Mutations in a minibinder against bacterial dihydrofolate reductase

The binder covered a patch of bacterial dihydrofolate reductase formed by two helical stretches and their neighbouring loops. Leucine, proline, valine and phenylalanine gave this surface its nonpolar character, while a glutamate, a histidine, a lysine and several arginines offered polar partners. The binder was a 63-residue helical protein that lay against the patch mainly through its second and third helices. All structures and outcomes here came from computation, and none was measured in an experiment.

Target sequence: MTADAPTENGGPRTEHALPPLALVAAMSLNRVIGRLGELPWHEPEDLRHFRDLTVGHAVIMGRKTFDVLGKPLPRRRNLIITRKPDWTSEGCEVFADLASAIAAARTTDAEPRIIGGGEIYAQALPLATIIHLTVIGIQVEGDAFFPELDDKVWRERERRGSGHLAFRTLERVGTGS

Starting binder sequence: SNSWEKLLERVKKFEKEVKDIGKGFWNLFYSTARKYVEALEKGDEKKLEKHAKFLEAVIDLFF

This is the structural model for those sequences.
Amino acid sequence: MTADAPTENGGPRTEHALPPLALVAAMSLNRVIGRLGELPWHEPEDLRHFRDLTVGHAVIMGRKTFDVLGKPLPRRRNLIITRKPDWTSEGCEVFADLASAIAAARTTDAEPRIIGGGEIYAQALPLATIIHLTVIGIQVEGDAFFPELDDKVWRERERRGSGHLAFRTLERVGTGS
Amino acid sequence: SNSWEKLLERVKKFEKEVKDIGKGFWNLFYSTARKYVEALEKGDEKKLEKHAKFLEAVIDLFF
Repeated sequence: MTADAPTENGGPRTEHALPPLALVAAMSLNRVIGRLGELPWHEPEDLRHFRDLTVGHAVIMGRKTFDVLGKPLPRRRNLIITRKPDWTSEGCEVFADLASAIAAARTTDAEPRIIGGGEIYAQALPLATIIHLTVIGIQVEGDAFFPELDDKVWRERERRGSGHLAFRTLERVGTGS
Repeated sequence: SNSWEKLLERVKKFEKEVKDIGKGFWNLFYSTARKYVEALEKGDEKKLEKHAKFLEAVIDLFF
């Protein structure tokens, strides 16, 4: 094994640049993203924000999140992750795991969008470079959650308030989740 | 013209296009559409504006 002392700067800097990958999510103050397959809020500003962030991109989601939508989002590639080998839906591309869905998305999209649910967000978090996170200023009961974020890994780049909504943009500044 | 009535026409057309979709997300849309009709009947402009914003946002998400 050839030891080289030389690349203390060049290698790590180049290798620290993860390929762009965005999470797009909305959560309550207590990190709820869903309850019984429904959104626990009526927030038109967030729906428009979501549309603006996702139109023209590949959207990657778990099968349960797709079941909530009930149909593919138009003008976006819809990439669905499921362990069910025979599951299909018209207008969707189907994958067995997150890695294969991301690889497929990148054939046409330099920065794909992960749109849920909670398990998919958690799996994608170590790979993500940016999080578009809407915080809804309420506490609600729910059964689907956004993962906790490590302040050493994620820095708020931008924040915009509107009533009880906060539209946050977080960028990766460290390694990890 | 009456912008509230125009939106109601769009909502009804959209509902026909999506009525075969499962209950989850769409229960919220349908319940809001019913509240919009109630607000229209009562002339409650504050509730009309609130519900219109949501209904339009959902329709726009799918177009």

Each round mutated the template, meaning the best design up to that point, and compared the variant with it.

Round 1 introduced V18N in the binder loop before helix 2, where Val18 had only grazed the target's Lys71. The variant was a far better predicted binder and became the template. Asn18 formed a hydrogen bond with Lys71. An amide can accept a hydrogen bond where a valine side chain cannot, which probably turned a marginal contact into a useful one.

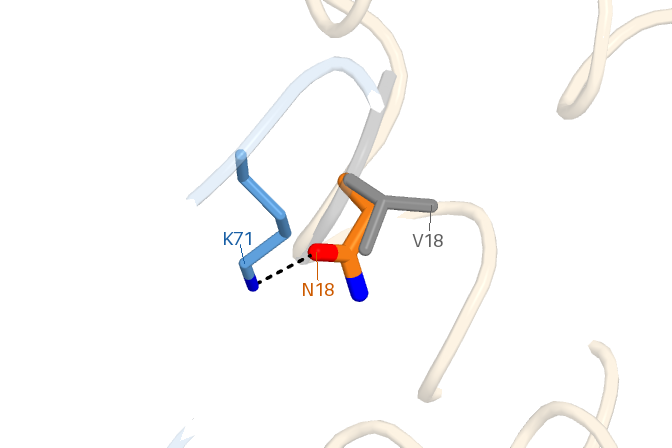
V18N beside the target's Lys71, with the old side chain in gray, the new one in orange and the target in blue. In every panel, a dashed line is a polar contact in that particular model; some don't hold up in repeat predictions, and the text doesn't count them.

Round 2 combined R34K in helix 2 with D60N in helix 3. Arg34 had no lasting contact with the target, whereas Asp60 made a salt bridge with the target's Arg48 and a backbone hydrogen bond to its Arg51. Together the mutations gave a much poorer predicted binder, which could not be placed reliably on the target. Removing the negative charge beside Arg48 was the likelier cause, although neither mutation was tested alone.

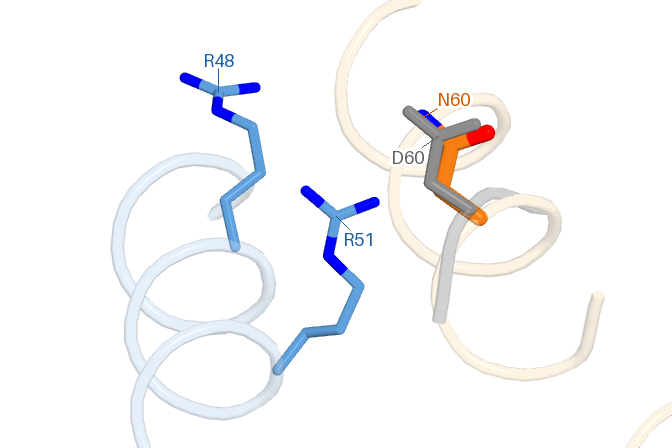
D60N with the target's Arg48 and Arg51.

Round 3 tried E56F in helix 3, where Glu56 also formed a salt bridge with the target's Arg48. This was a far poorer predicted binder than the template, and its position on the target was uncertain. Phenylalanine cannot supply the glutamate's charge, so the result suggested that Arg48 favored acidic neighbours, though the bulk of the ring may also have mattered.

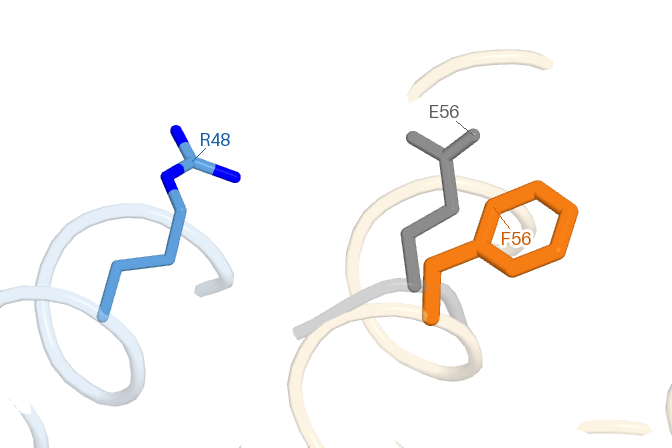
E56F with the target's Arg48.

In round 4, L28N replaced a helix 2 leucine that rested against the target's His42. The result was a poorer predicted binder. Asn28 hydrogen-bonded to the backbone of the target's Leu39, and the binder's Phe25 gained contact with the target's Leu47. These additions apparently did not make up for the loss of a nonpolar surface against the histidine ring.

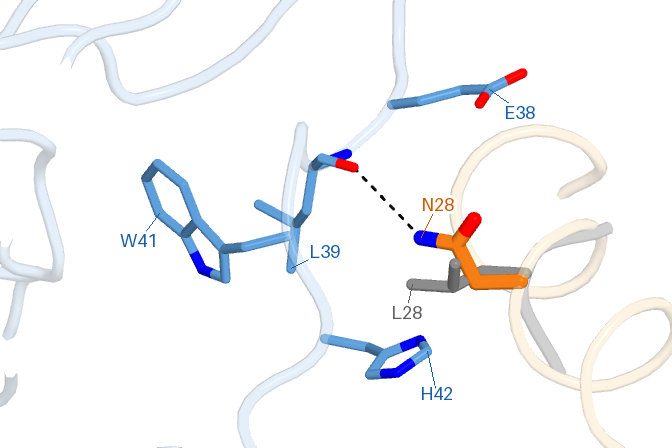
L28N among the target's Glu38, Leu39, Trp41 and His42.

Round 5 made G22Y in the binder loop, where Gly22 lay just within reach of the target's Gly70. The tyrosine variant was a much poorer predicted binder, with no dependable model of the complex. Glycine permits close approach and backbone angles that other residues disfavor, so a large ring may have crowded the target or distorted the loop.

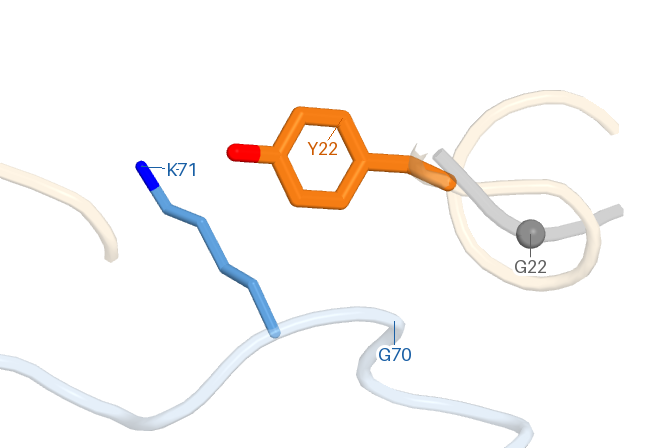
G22Y near the target's Gly70 and Lys71.

Round 6 tested N18R, replacing the asparagine that hydrogen-bonded to the target's Lys71. It produced a far poorer predicted binder, for which no binding arrangement could be trusted. Arginine is long and positively charged, and it plausibly put repulsion where the lysine had previously found a hydrogen-bond partner.

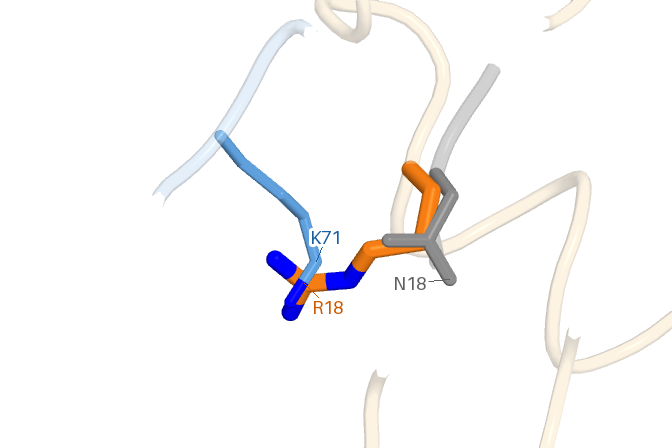
N18R with the target's Lys71.

Round 7 placed S31R in helix 2, at a serine that brushed the target's His42. As a predicted binder the variant was about equal to the template, which was kept. Arg31 formed a salt bridge with the target's Glu38. The cost of ordering a flexible side chain and drawing both charges away from water may have cancelled the benefit.

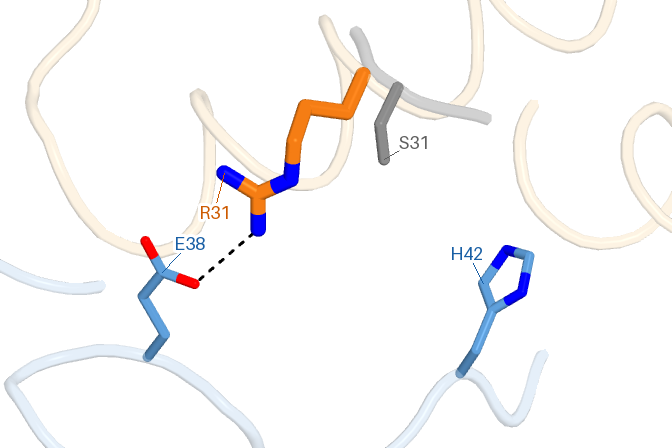
S31R with the target's Glu38 and His42.

In round 8, I21E changed a loop isoleucine that packed against the target's Lys71. The variant was a poorer predicted binder. Glu21 made only glancing contact with the target's Gly70 and Lys71, and no salt bridge appeared despite the opposite charges. Lysine has a long hydrocarbon stem beneath its charged tip, and isoleucine probably suited that part of it better.

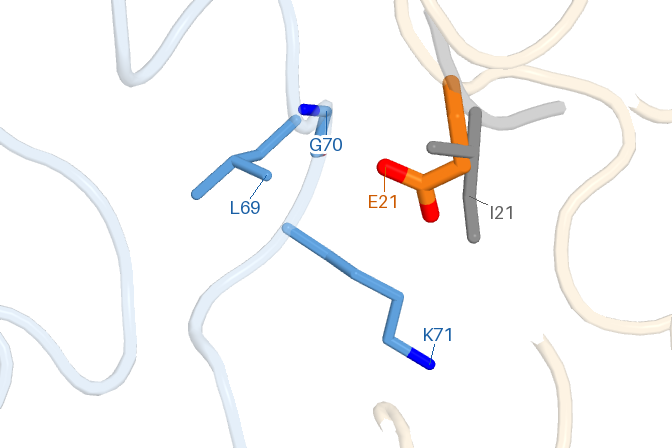
I21E beside the target's Leu69, Gly70 and Lys71.

Round 9 introduced N18W, again exchanging the asparagine that hydrogen-bonded to the target's Lys71. Tryptophan made the design a poorer predicted binder. Trp18 lay against the lysine without the hydrogen bond, and the binder's Phe62 lost its own contact with that residue. The large ring seemed to compete for surface that the binder already covered.

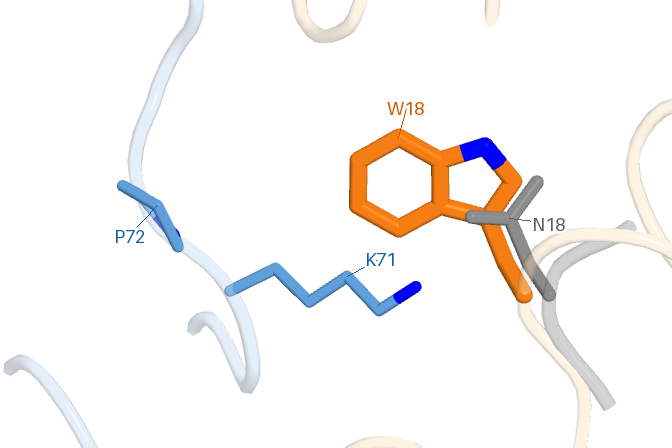
N18W with the target's Lys71 and Pro72.

Round 10 made F62M at the end of helix 3, where Phe62 sat against the target's Lys71 and Leu73. This variant was a much poorer predicted binder. Met62 kept both contacts and added a backbone hydrogen bond to Lys71. Along helix 3, Lys50 gained a salt bridge and Phe54 a packing contact with the target's Glu43, and Val58 met the target's Leu47. However, the binder's Asn18, Phe25 and Leu28 lost their respective contacts with the target's Lys71, Val68 and His42. The rigid ring may have seated the binder so that its loop and helix 2 could engage.

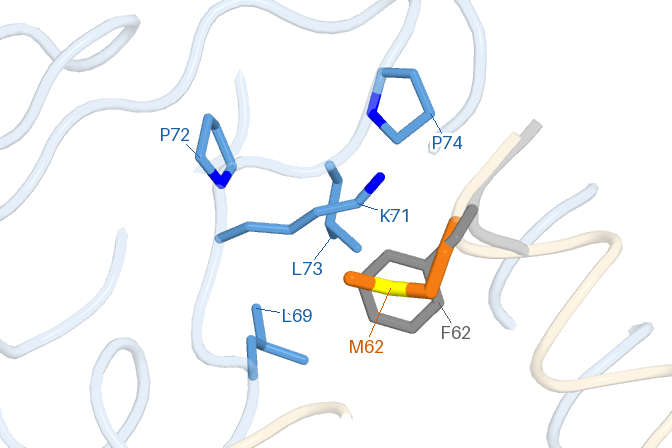
F62M among the target's Leu69, Lys71, Pro72, Leu73 and Pro74.

Round 11 tested F25H in helix 2, where Phe25 nestled against the target's Leu39 and Val68. The outcome was a poorer predicted binder. His25 held no consistent contact, and the binder shifted. Its Trp26 packed against the target's Glu38, its Arg34 formed a salt bridge there, and its Leu28 left the target's His42 for a backbone hydrogen bond with Val68. The target's Arg48 lost both packing from the binder's Ala57 and the salt bridge from Asp60. Histidine was probably too polar to anchor helix 2 on this hydrophobic spot.

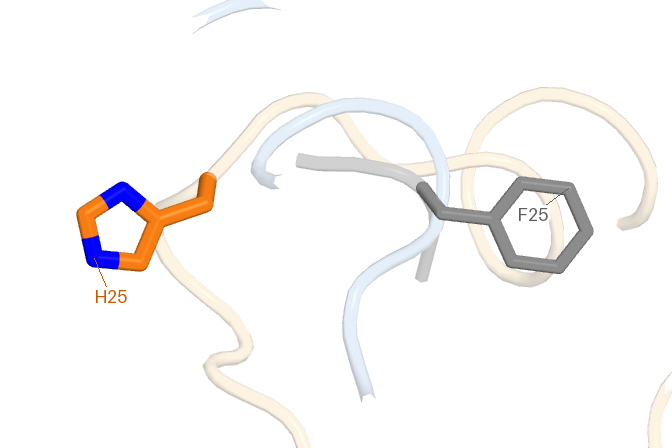
F25H, with the old binder laid onto the new pose and no target residue near enough to be drawn.

Round 12 paired D60T with L61P in helix 3. Asp60 had engaged the target's Arg48 and Arg51, while Leu61 had packed against the target's Phe50, Arg51 and Leu73 and made a backbone hydrogen bond to its Arg76. The double mutant was a far poorer predicted binder and had no well-defined placement. Lost charge, lost packing and proline's tendency to break helices were all plausible causes that this round could not separate.

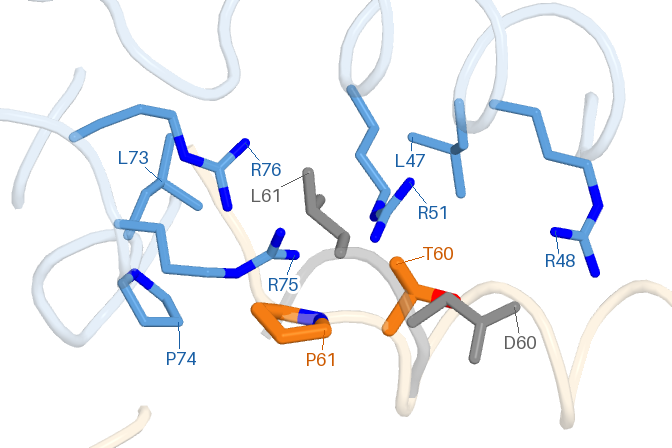
L61P and D60T, with the variant laid onto the template's pose near the target's Leu47, Arg48, Arg51, Leu73 and Arg76.

Round 13 combined N18Y with G24E. Asn18 hydrogen-bonded to the target's Lys71, and Gly24, early in helix 2, lightly touched the target's Gly37 and Glu38. A much poorer predicted binder resulted, and its contacts could not be assigned with confidence. Tyrosine may have forfeited the hydrogen bond, or the new glutamate may have crowded and repelled Glu38, or both.

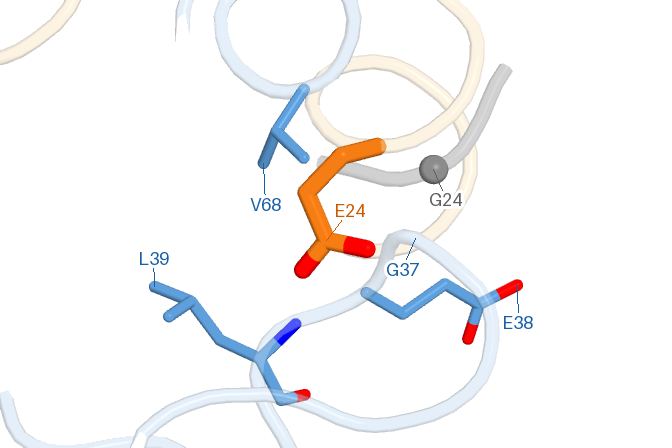
G24E, with the variant laid onto the template's pose beside the target's Gly37, Glu38, Leu39 and Val68.

Round 14 made F63S at the binder's C terminus, where Phe63 formed a backbone hydrogen bond to the target's Arg75. The variant was a far better predicted binder, so the template now carried V18N and F63S. Ser63 kept that bond, which did not require the ring. Elsewhere, the binder's Asp20 gained packing and a salt bridge with the target's Lys71, and its Phe25 reached the target's Leu47. The binder's Ala57 and Leu61 lost packing with the target's Arg48 and Arg51, respectively. A smaller terminal residue may have let the whole binder settle differently, since the local contact alone did not explain the gain.

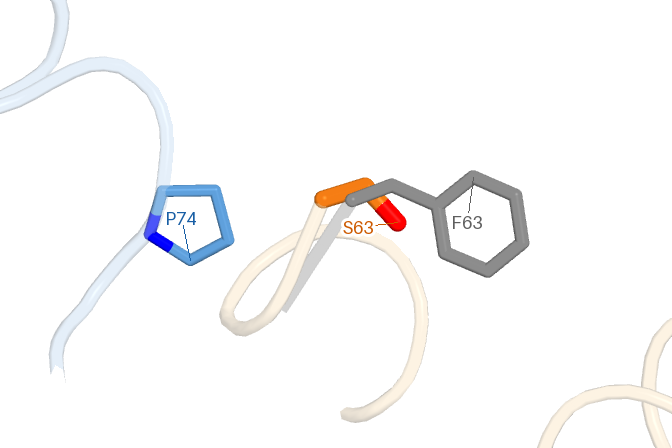
F63S near the target's Pro74.

Round 15 joined G22V to A57L. In the new template, Gly22 shared a backbone-to-backbone hydrogen bond with the target's Leu69, and Ala57 in helix 3 fitted against the target's Pro44 and Leu47. The pair yielded a much poorer predicted binder with no reliable docked structure. Both mutations added bulk where the chains lay close, so crowding was a likely reason, but neither could be singled out.

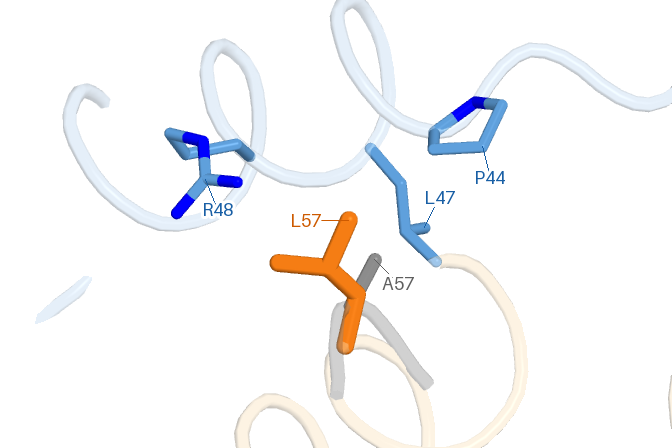
A57L with the target's Pro44, Leu47 and Arg48.

Round 16 introduced L28A and Y30K in helix 2. Leu28 leaned on the target's His42, and Tyr30 had no persistent partner on the target. This design was a better predicted binder, and both mutations entered the template. Ala28 still packed against His42, while Lys30 made no stable contact. A small nonpolar residue appeared sufficient at position 28, but the contacts did not reveal which mutation helped or why.

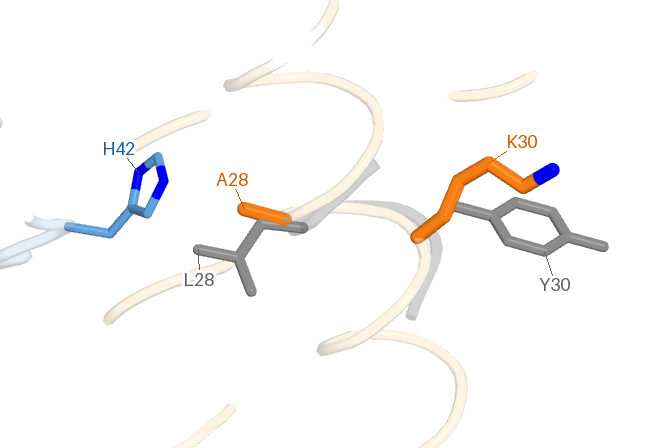
L28A and Y30K with the target's His42.

Round 17 tried K53L in helix 3, where Lys53 lay against the target's Pro44. The variant was neither a clearly better nor a clearly poorer predicted binder, and the template kept its lysine. Leu53 retained the proline contact and added a backbone hydrogen bond to the target's Arg48. Either side chain could presumably provide the hydrocarbon surface that the proline needed.

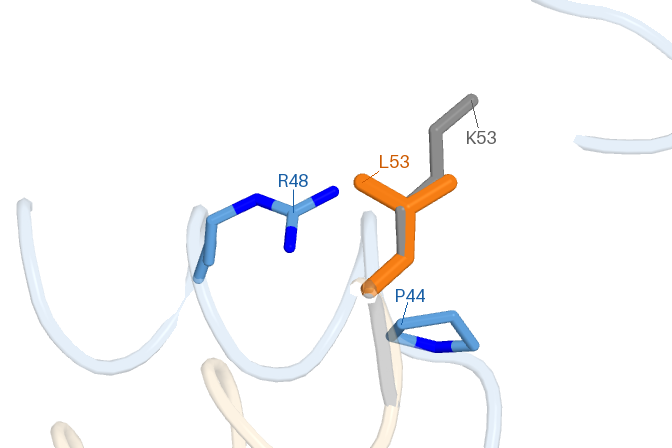
K53L with the target's Pro44 and Arg48.

The best design overall was that of round 16, carrying V18N, L28A, Y30K and F63S. It was a far better predicted binder than the starting design, and its interface was modelled with confidence.

Final binder sequence: SNSWEKLLERVKKFEKENKDIGKGFWNAFKSTARKYVEALEKGDEKKLEKHAKFLEAVIDLFS

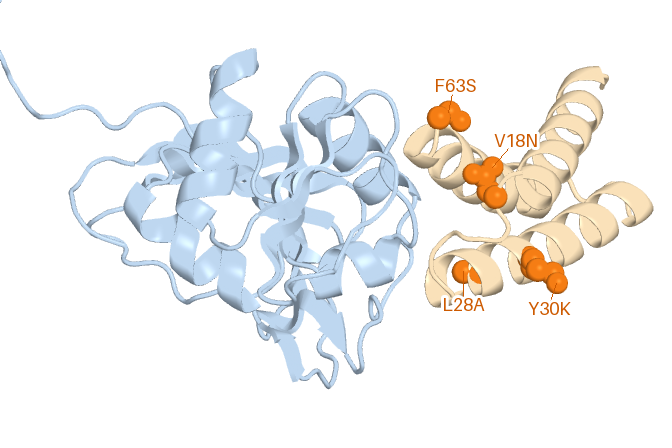
The final complex, with the target in pale blue, the binder in pale orange and the side chains that differ from the start as orange spheres.

Against this target, the predictions favored a nonpolar centre with well-matched polar groups around it. The binder's Phe25 covered the target's Leu39, Leu47 and Val68, and its Phe62 covered the target's Leu69, Lys71 and Leu73. Phenylalanine outperformed the alternative tried at each position. The binder's Phe54, Ala57 and Leu61 extended this packing, although none was tested alone. Acidic residues at binder positions 56 and 60 appeared to suit the target's Arg48. The target's Lys71 was best served by a short hydrogen-bonding amide at binder position 18 and a hydrophobic side chain at 21, with Asp20 adding a salt bridge.

The predictions also favored small residues at several binder positions: glycine at 22, serine at 63 and, in combination with Lys30, alanine at 28. Positions 31 and 53 tolerated the changes tried. The models argued against bulk at 22, a positive charge or large ring at 18, polar replacements at 21, 25 and 28, and removal of the acids facing the target's Arg48. Larger residues at binder positions 24 and 57 and proline at 61 were suspect only from paired mutations. An extra hydrogen bond or salt bridge did not by itself ensure a better predicted binder, particularly when existing packing was given up.